The target is a DUF992 domain-containing protein from Betaproteobacteria.

Target sequence: MTSTLGLSVNALLISVEDDEGGAAVIEIGGIEVTVMDCLGYGTSKQPYPKVGAVFEARFTCLFDDGTPTDWLTVFGGNPQQQQRLEPTGIWSYRAYGKLVSGSNPDDGLLADCGGPLIPLPIDVNGGENIGSFVAFNIMRLSVWRA

Starting binder: SFEERVRDRLKRLRKALKKLEKLYKRANPENRKEIEEAIEKVKELLPMAATIGSSDKAVQIFLDDEIAFLEHTAKKVDKRIKKQ

Computed backbone of the complex, before any changes:
Amino acid sequence: MTSTLGLSVNALLISVEDDEGGAAVIEIGGIEVTVMDCLGYGTSKQPYPKVGAVFEARFTCLFDDGTPTDWLTVFGGNPQQQQRLEPTGIWSYRAYGKLVSGSNPDDGLLADCGGPLIPLPIDVNGGENIGSFVAFNIMRLSVWRA
Amino acid sequence: SFEERVRDRLKRLRKALKKLEKLYKRANPENRKEIEEAIEKVKELLPMAATIGSSDKAVQIFLDDEIAFLEHTAKKVDKRIKKQ
């Protein structure tokens, strides 16, 4: 269902939107992404970042409404080898990514979606899968302080 | 400590439940379904939060995400009901 990120990325906090159920807009590598705001929670002791500040971000995902996603669907979904997040709702996306190593070679892989490093909806390990292109749906992308 | 985090999760869930139940009583029919779904989710998460162990790290992350979502939902619905 949800996984944790062993690797953080620097993000700029653009805005926080109380009226939209806790949405925040962040920027990574010049790309704006809308996410659910979890910046005041989790294991980090760092204070809530100011709007306009750069902070270290990690992500969690809710991938589907309980429908299983299988290996063939994920690895077969990105023949054009894209790296981006395509919006499908307020914090929902079709993710297109290239697999990279997490913080530990024995941990799961992450999808580099053009800057954001996104956990996968299935367990994928092993160096042989690094560099493969994948696609998957994200129902809710959440941001946390690393 | 892990024990402090468990107490915090339970406190947040119970607070969200109390708020959602009060909001349900004041809600117009069009707002009630979202509140009912949130209440049902809190009731599902309470026993999970009470029984998970410190080694269940993926479940803890899921719980923390869901609790944050429920708190955001309660705030959103509260604002919406004040405008109805």

All structures and binding outcomes here are computed predictions, not measurements.

Problem: Round 1 puts tyrosine in place of Lys76, which touches target Gly21, and arginine in place of Lys79, which forms salt bridges with target Asp18 and Asp19. Both lie in the binder's third helix. Is this an improvement or a regression?

Solution: Neither; predicted binding is on par, so the starting binder remains the working design. The binder shifts, Tyr76 finds no lasting partner and Arg79 only grazes Asp18, suggesting that the original contacts are dispensable.

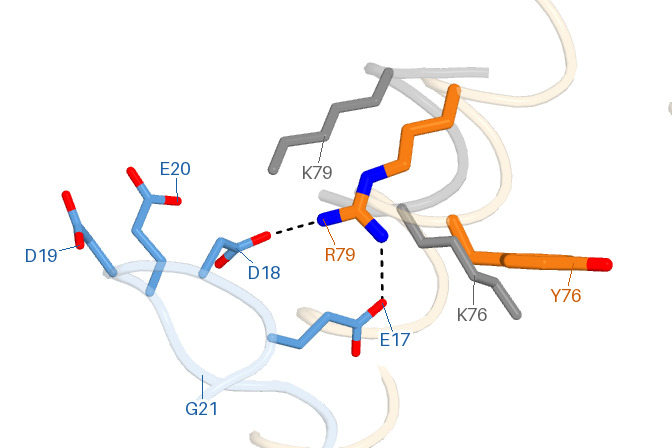
Arginine in place of Lys79 and tyrosine in place of Lys76 near target Asp18, Asp19 and Gly21, with old side chains gray, new ones orange and target residues blue. In every panel, a dashed line is a polar contact in that particular model; the text counts only contacts that most of the models share.

Problem: Third-helix Phe69 rests against target Met36, Trp91 and Arg140. How would tyrosine in its place, with phenylalanine in place of Lys76, change the interaction?

Solution: It is predicted to weaken it. Tyr69 keeps the same partners, but Phe76 loses Gly21, and binder Ile61 leaves target Thr60. Neither substitution can be blamed alone.

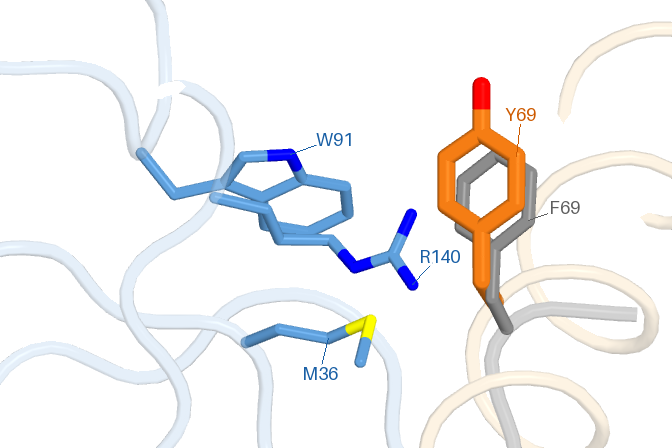
Tyrosine in place of Phe69, with target Met36, Trp91 and Arg140.

Problem: Third-helix Asp64 lies against target Trp144. Does alanine in its place, with asparagine in place of Lys76, hurt binding?

Solution: Yes, predicted binding suffers. Ala64 touches target Tyr41 and Trp144, but Asn76 has no regular partner, and binder His72 loses target Met36. Looser packing there may contribute.

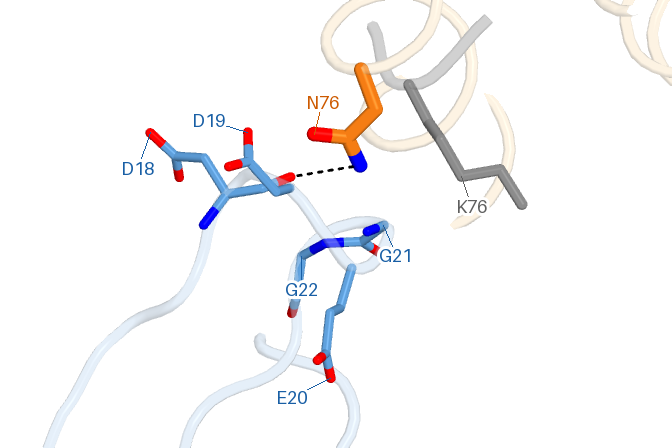
Asparagine in place of Lys76, near target Asp18 through Gly22.

Problem: Third-helix Lys75 pairs with target Asp18. Would isoleucine in its place, with leucine in place of Phe69, disrupt binding?

Solution: No, predicted binding looks about as good. However, the binder sits differently and neither new residue holds a contact, so this says little about what the original site tolerates.

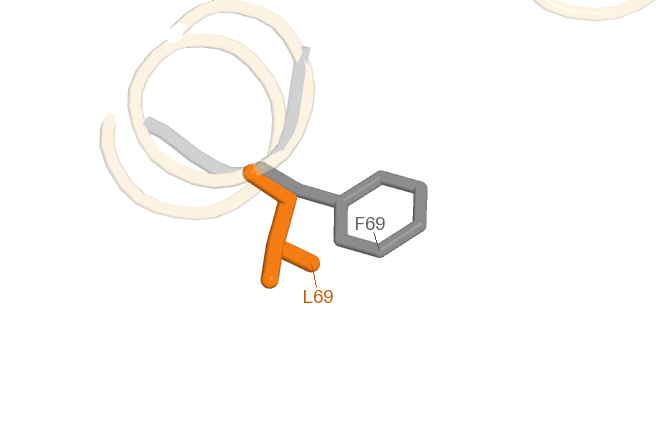
Leucine in place of Phe69, with the earlier binder overlaid on the variant's pose.

Problem: Third-helix His72 nestles against target Gly21, Gly22 and Met36 and hydrogen-bonds to the backbone of Asp37, while binder Phe62, in the same helix, has no consistent partner. Is asparagine in place of His72, with tryptophan in place of Phe62, an improvement or a regression?

Solution: A large predicted regression, with no reliable placement of the binder. Losing histidine's fit or adding bulk at 62 could be responsible.

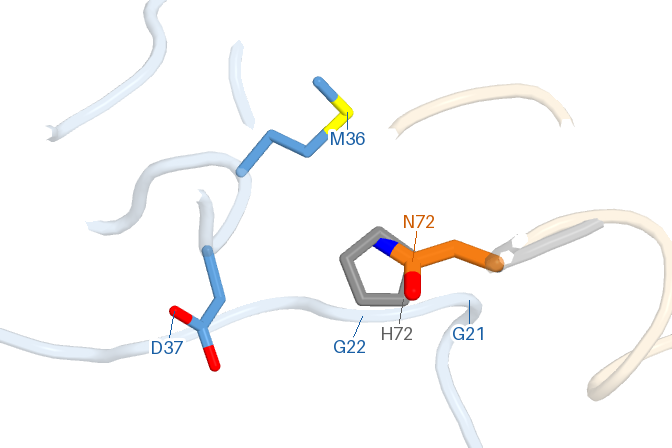
Asparagine in place of His72, overlaid on the earlier pose beside target Gly21, Gly22, Met36 and Asp37.

Problem: How would glutamine in place of Phe69 and tyrosine in place of His72, replacing two rings that touch target Met36, change the interaction?

Solution: Its predicted strength changes little. The binder adopts another pose in which neither new residue engages the target. The original rings may help specify where it sits.

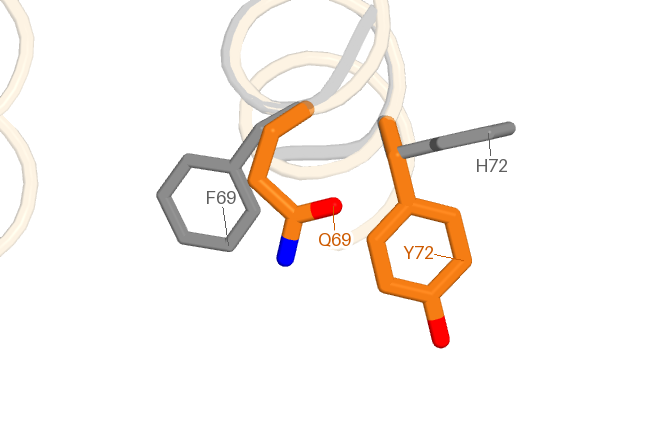
Tyrosine in place of His72 and glutamine in place of Phe69, with the earlier binder overlaid on the variant's pose.

Problem: Third-helix Ala68 touches target Tyr41. Does phenylalanine in its place, with tyrosine in place of Asp64 beside target Trp144, hurt binding?

Solution: Yes, severely in the prediction, which settles on no trustworthy pose. Two large rings a helical turn apart probably crowd the target's own aromatic side chains.

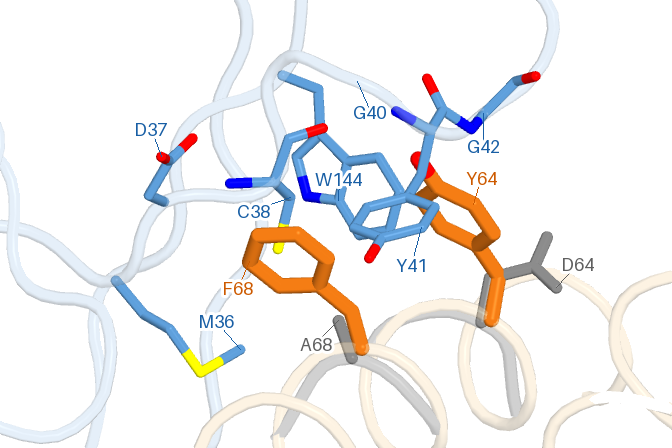
Phenylalanine in place of Ala68 and tyrosine in place of Asp64, overlaid on the earlier pose near target Met36, Cys38, Tyr41 and Trp144.

Problem: Arg9, in the binder's first helix, makes no sustained target contact. Would tryptophan in its place disrupt binding?

Solution: Yes, predicted binding is weaker. Trp9 also stays clear of the target, so contacts do not explain the loss.

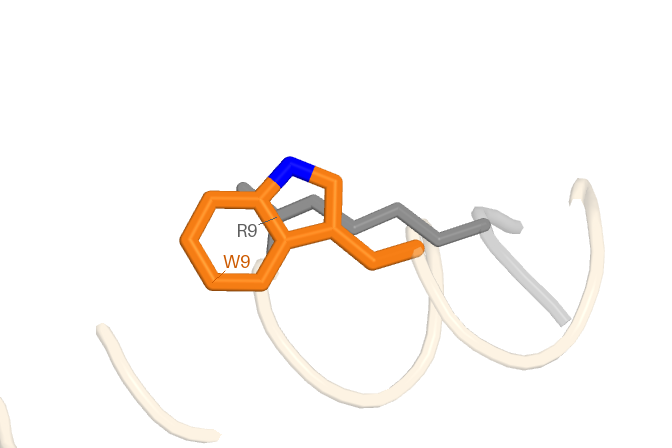
Tryptophan in place of Arg9, with no target residue close enough to show.

Problem: Is valine in place of binder Phe62, which lacks a consistent partner, an improvement or a regression?

Solution: Neither; it is predicted to perform on par and is not kept. Val62 touches the target's Leu62, but this hydrophobic contact apparently adds little.

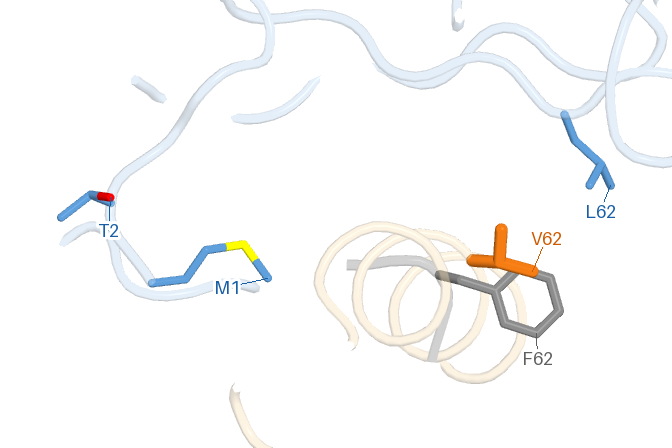
Valine in place of binder Phe62, with target Met1, Thr2 and Leu62.

Problem: First-helix Asp8 sits apart from the target. How would glutamate in its place, with tyrosine in place of Phe69 beside target Met36, Trp91 and Arg140, change the interaction?

Solution: It is predicted to strengthen it, and both substitutions enter the working design. Glu8 makes no stable contact and Tyr69 keeps the same partners, so contacts do not explain the gain. Glutamate generally favors helices more than aspartate does, but neither substitution is tested alone.

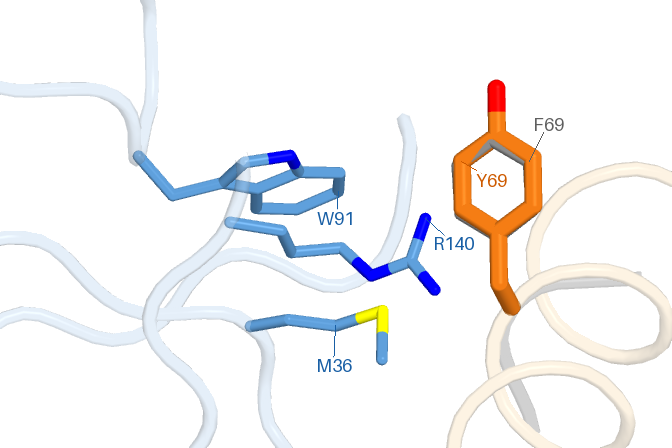
Tyrosine in place of Phe69, beside target Met36, Trp91 and Arg140.

Problem: Third-helix Asp65 and Glu66 both form salt bridges with target Arg140, and Asp65 hydrogen-bonds to target Ser142. Does glutamine in place of Asp65, with tryptophan in place of Glu66, hurt binding?

Solution: Yes, predicted binding falls sharply, and the binder cannot be placed with confidence. Glutamine can hydrogen-bond, but neither replacement offers the negative charge that Arg140 probably needs.

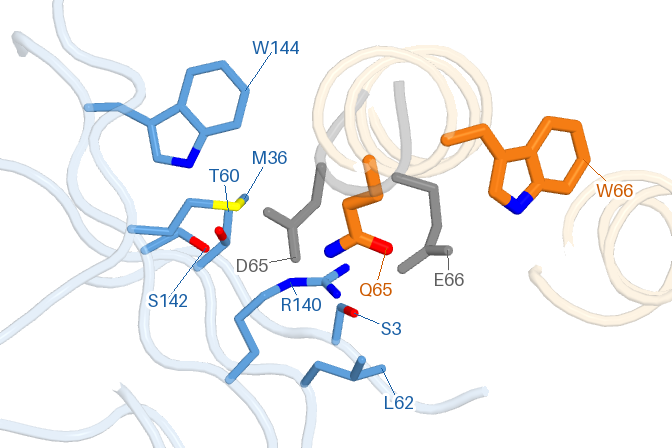
Glutamine in place of Asp65 and tryptophan in place of Glu66, overlaid on the earlier pose near target Arg140, Ser142 and Trp144.

Problem: Would glycine in place of Asp65 and leucine in place of Glu66, at those same Arg140 contacts, disrupt binding?

Solution: Yes, predicted binding is badly disrupted, again without a dependable pose. Smaller replacements fail too, which points to lost charge rather than bulk alone. Glycine may also loosen the helix.

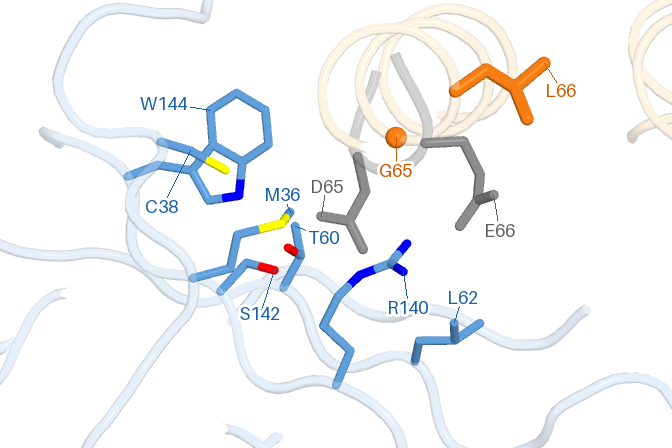
Glycine in place of Asp65 and leucine in place of Glu66, overlaid on the earlier pose near target Thr60, Arg140 and Ser142.

Problem: Binder Tyr69 touches target Met36, Trp91 and Arg140. Is tryptophan in its place an improvement or a regression?

Solution: A predicted improvement, carried into the working design. Trp69 keeps Met36 and Arg140 but gives up Trp91, while binder Lys76 gains target Asp19. The broader ring may better cover the methionine and arginine side chains.

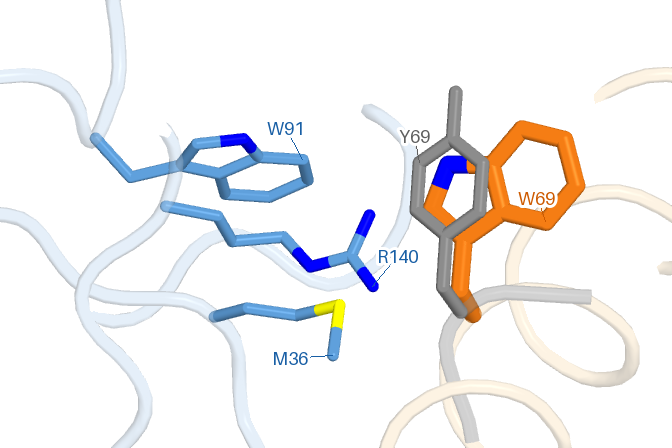
Tryptophan in place of Tyr69, with target Met36, Trp91 and Arg140.

Problem: Binder Asp65 now touches target Trp144 as well as Arg140 and Ser142, and Lys79 pairs with target Asp19. How would leucine in place of Asp65 and asparagine in place of Lys79 change the interaction?

Solution: It is predicted to weaken it greatly. The binder takes a different pose, with neither new residue engaged. Since round 1 tolerates a loosened contact at 79, losing Asp65 is the likelier cause.

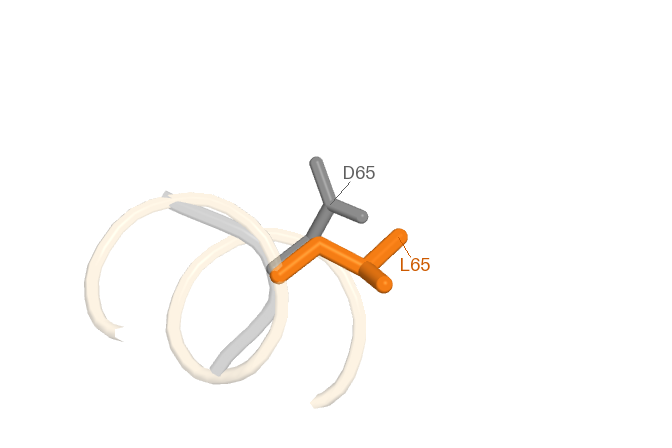
Leucine in place of Asp65, with the earlier binder overlaid on the variant's pose.

Problem: Third-helix Ala68 and Glu71 both touch target Tyr41, the glutamate also by a hydrogen bond. Does valine in place of Ala68, with isoleucine in place of Glu71, hurt binding?

Solution: No, it is predicted to help, and both join the working design. Val68 reaches target Met36, Cys38, Tyr41 and Trp144, while Ile71 leans on Tyr41. Fuller hydrophobic packing plausibly outweighs the lost hydrogen bond and the lost contacts of Asp65 with Trp144 and Lys76 with Asp19, though the credit cannot be divided.

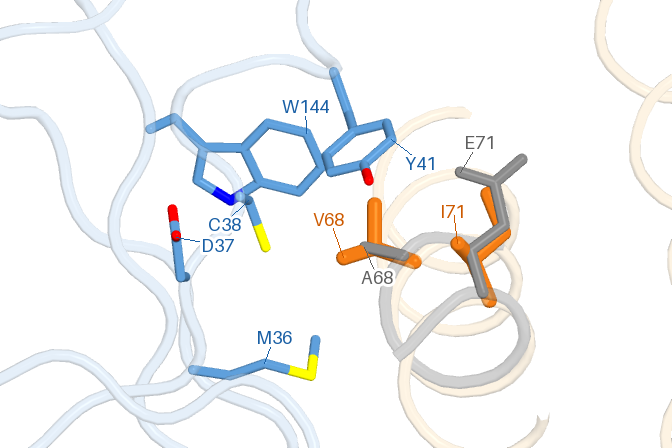
Valine in place of Ala68 and isoleucine in place of Glu71, with target Met36, Cys38, Tyr41 and Trp144.

Problem: Binder Glu66 pairs with target Arg140, and Lys79 with target Asp19. Would leucine in place of Glu66 and glutamate in place of Lys79 disrupt binding?

Solution: Yes, predicted binding is far weaker. Both salt bridges vanish and the binder shifts, parting its Phe62, Val68 and Ile71 from target Leu62, Trp144 and Tyr41, respectively. Glu79 may also be repelled by the acidic target loop.

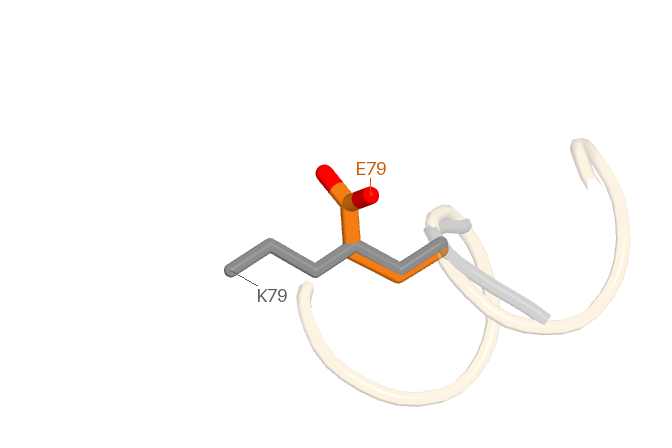
Glutamate in place of Lys79, with the earlier binder overlaid on the variant's pose.

The best design comes from round 15 and carries Glu8, Val68, Trp69 and Ile71. It is predicted to bind far better than the start, with a confidently modelled interface.

Final binder: SFEERVRERLKRLRKALKKLEKLYKRANPENRKEIEEAIEKVKELLPMAATIGSSDKAVQIFLDDEIVWLIHTAKKVDKRIKKQ

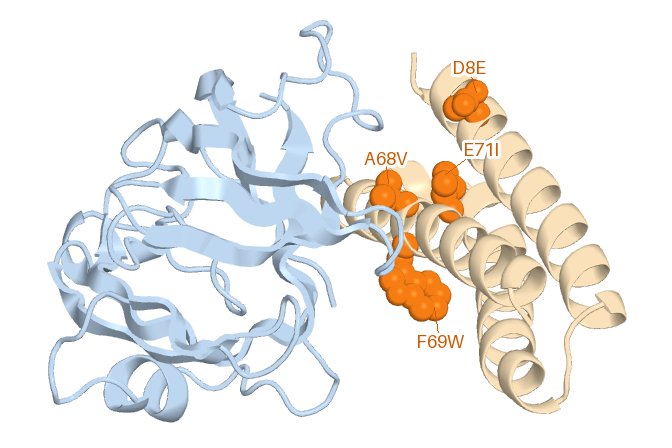
The final complex, with the target pale blue, the binder pale orange and side chains that differ from the start as orange spheres.

The predictions favor an interface carried by the binder's third helix, with acidic residues at 65 and 66 facing target Arg140 and Asp65 also bonding to Ser142. They favor tryptophan at 69 against target Met36 and Arg140, a compact hydrophobic residue at 68 among Met36, Cys38, Tyr41 and Trp144, and isoleucine at 71 beside Tyr41. Binder His72 appears to help set the pose at the backbone of target Asp37, while Ile61 and Phe62 cover the target's N-terminal residues, Thr60 and Leu62. Lysine suits position 79 near target Asp19, though that contact seems less essential.

The predictions disfavor removing either acid at 65 or 66, placing large rings at both 64 and 68, and putting tryptophan at 9. Negative charge at 79 is also suspect. Apart from those at 9, 62 and 69, substitutions are seen only in pairs, so their individual roles remain inferences.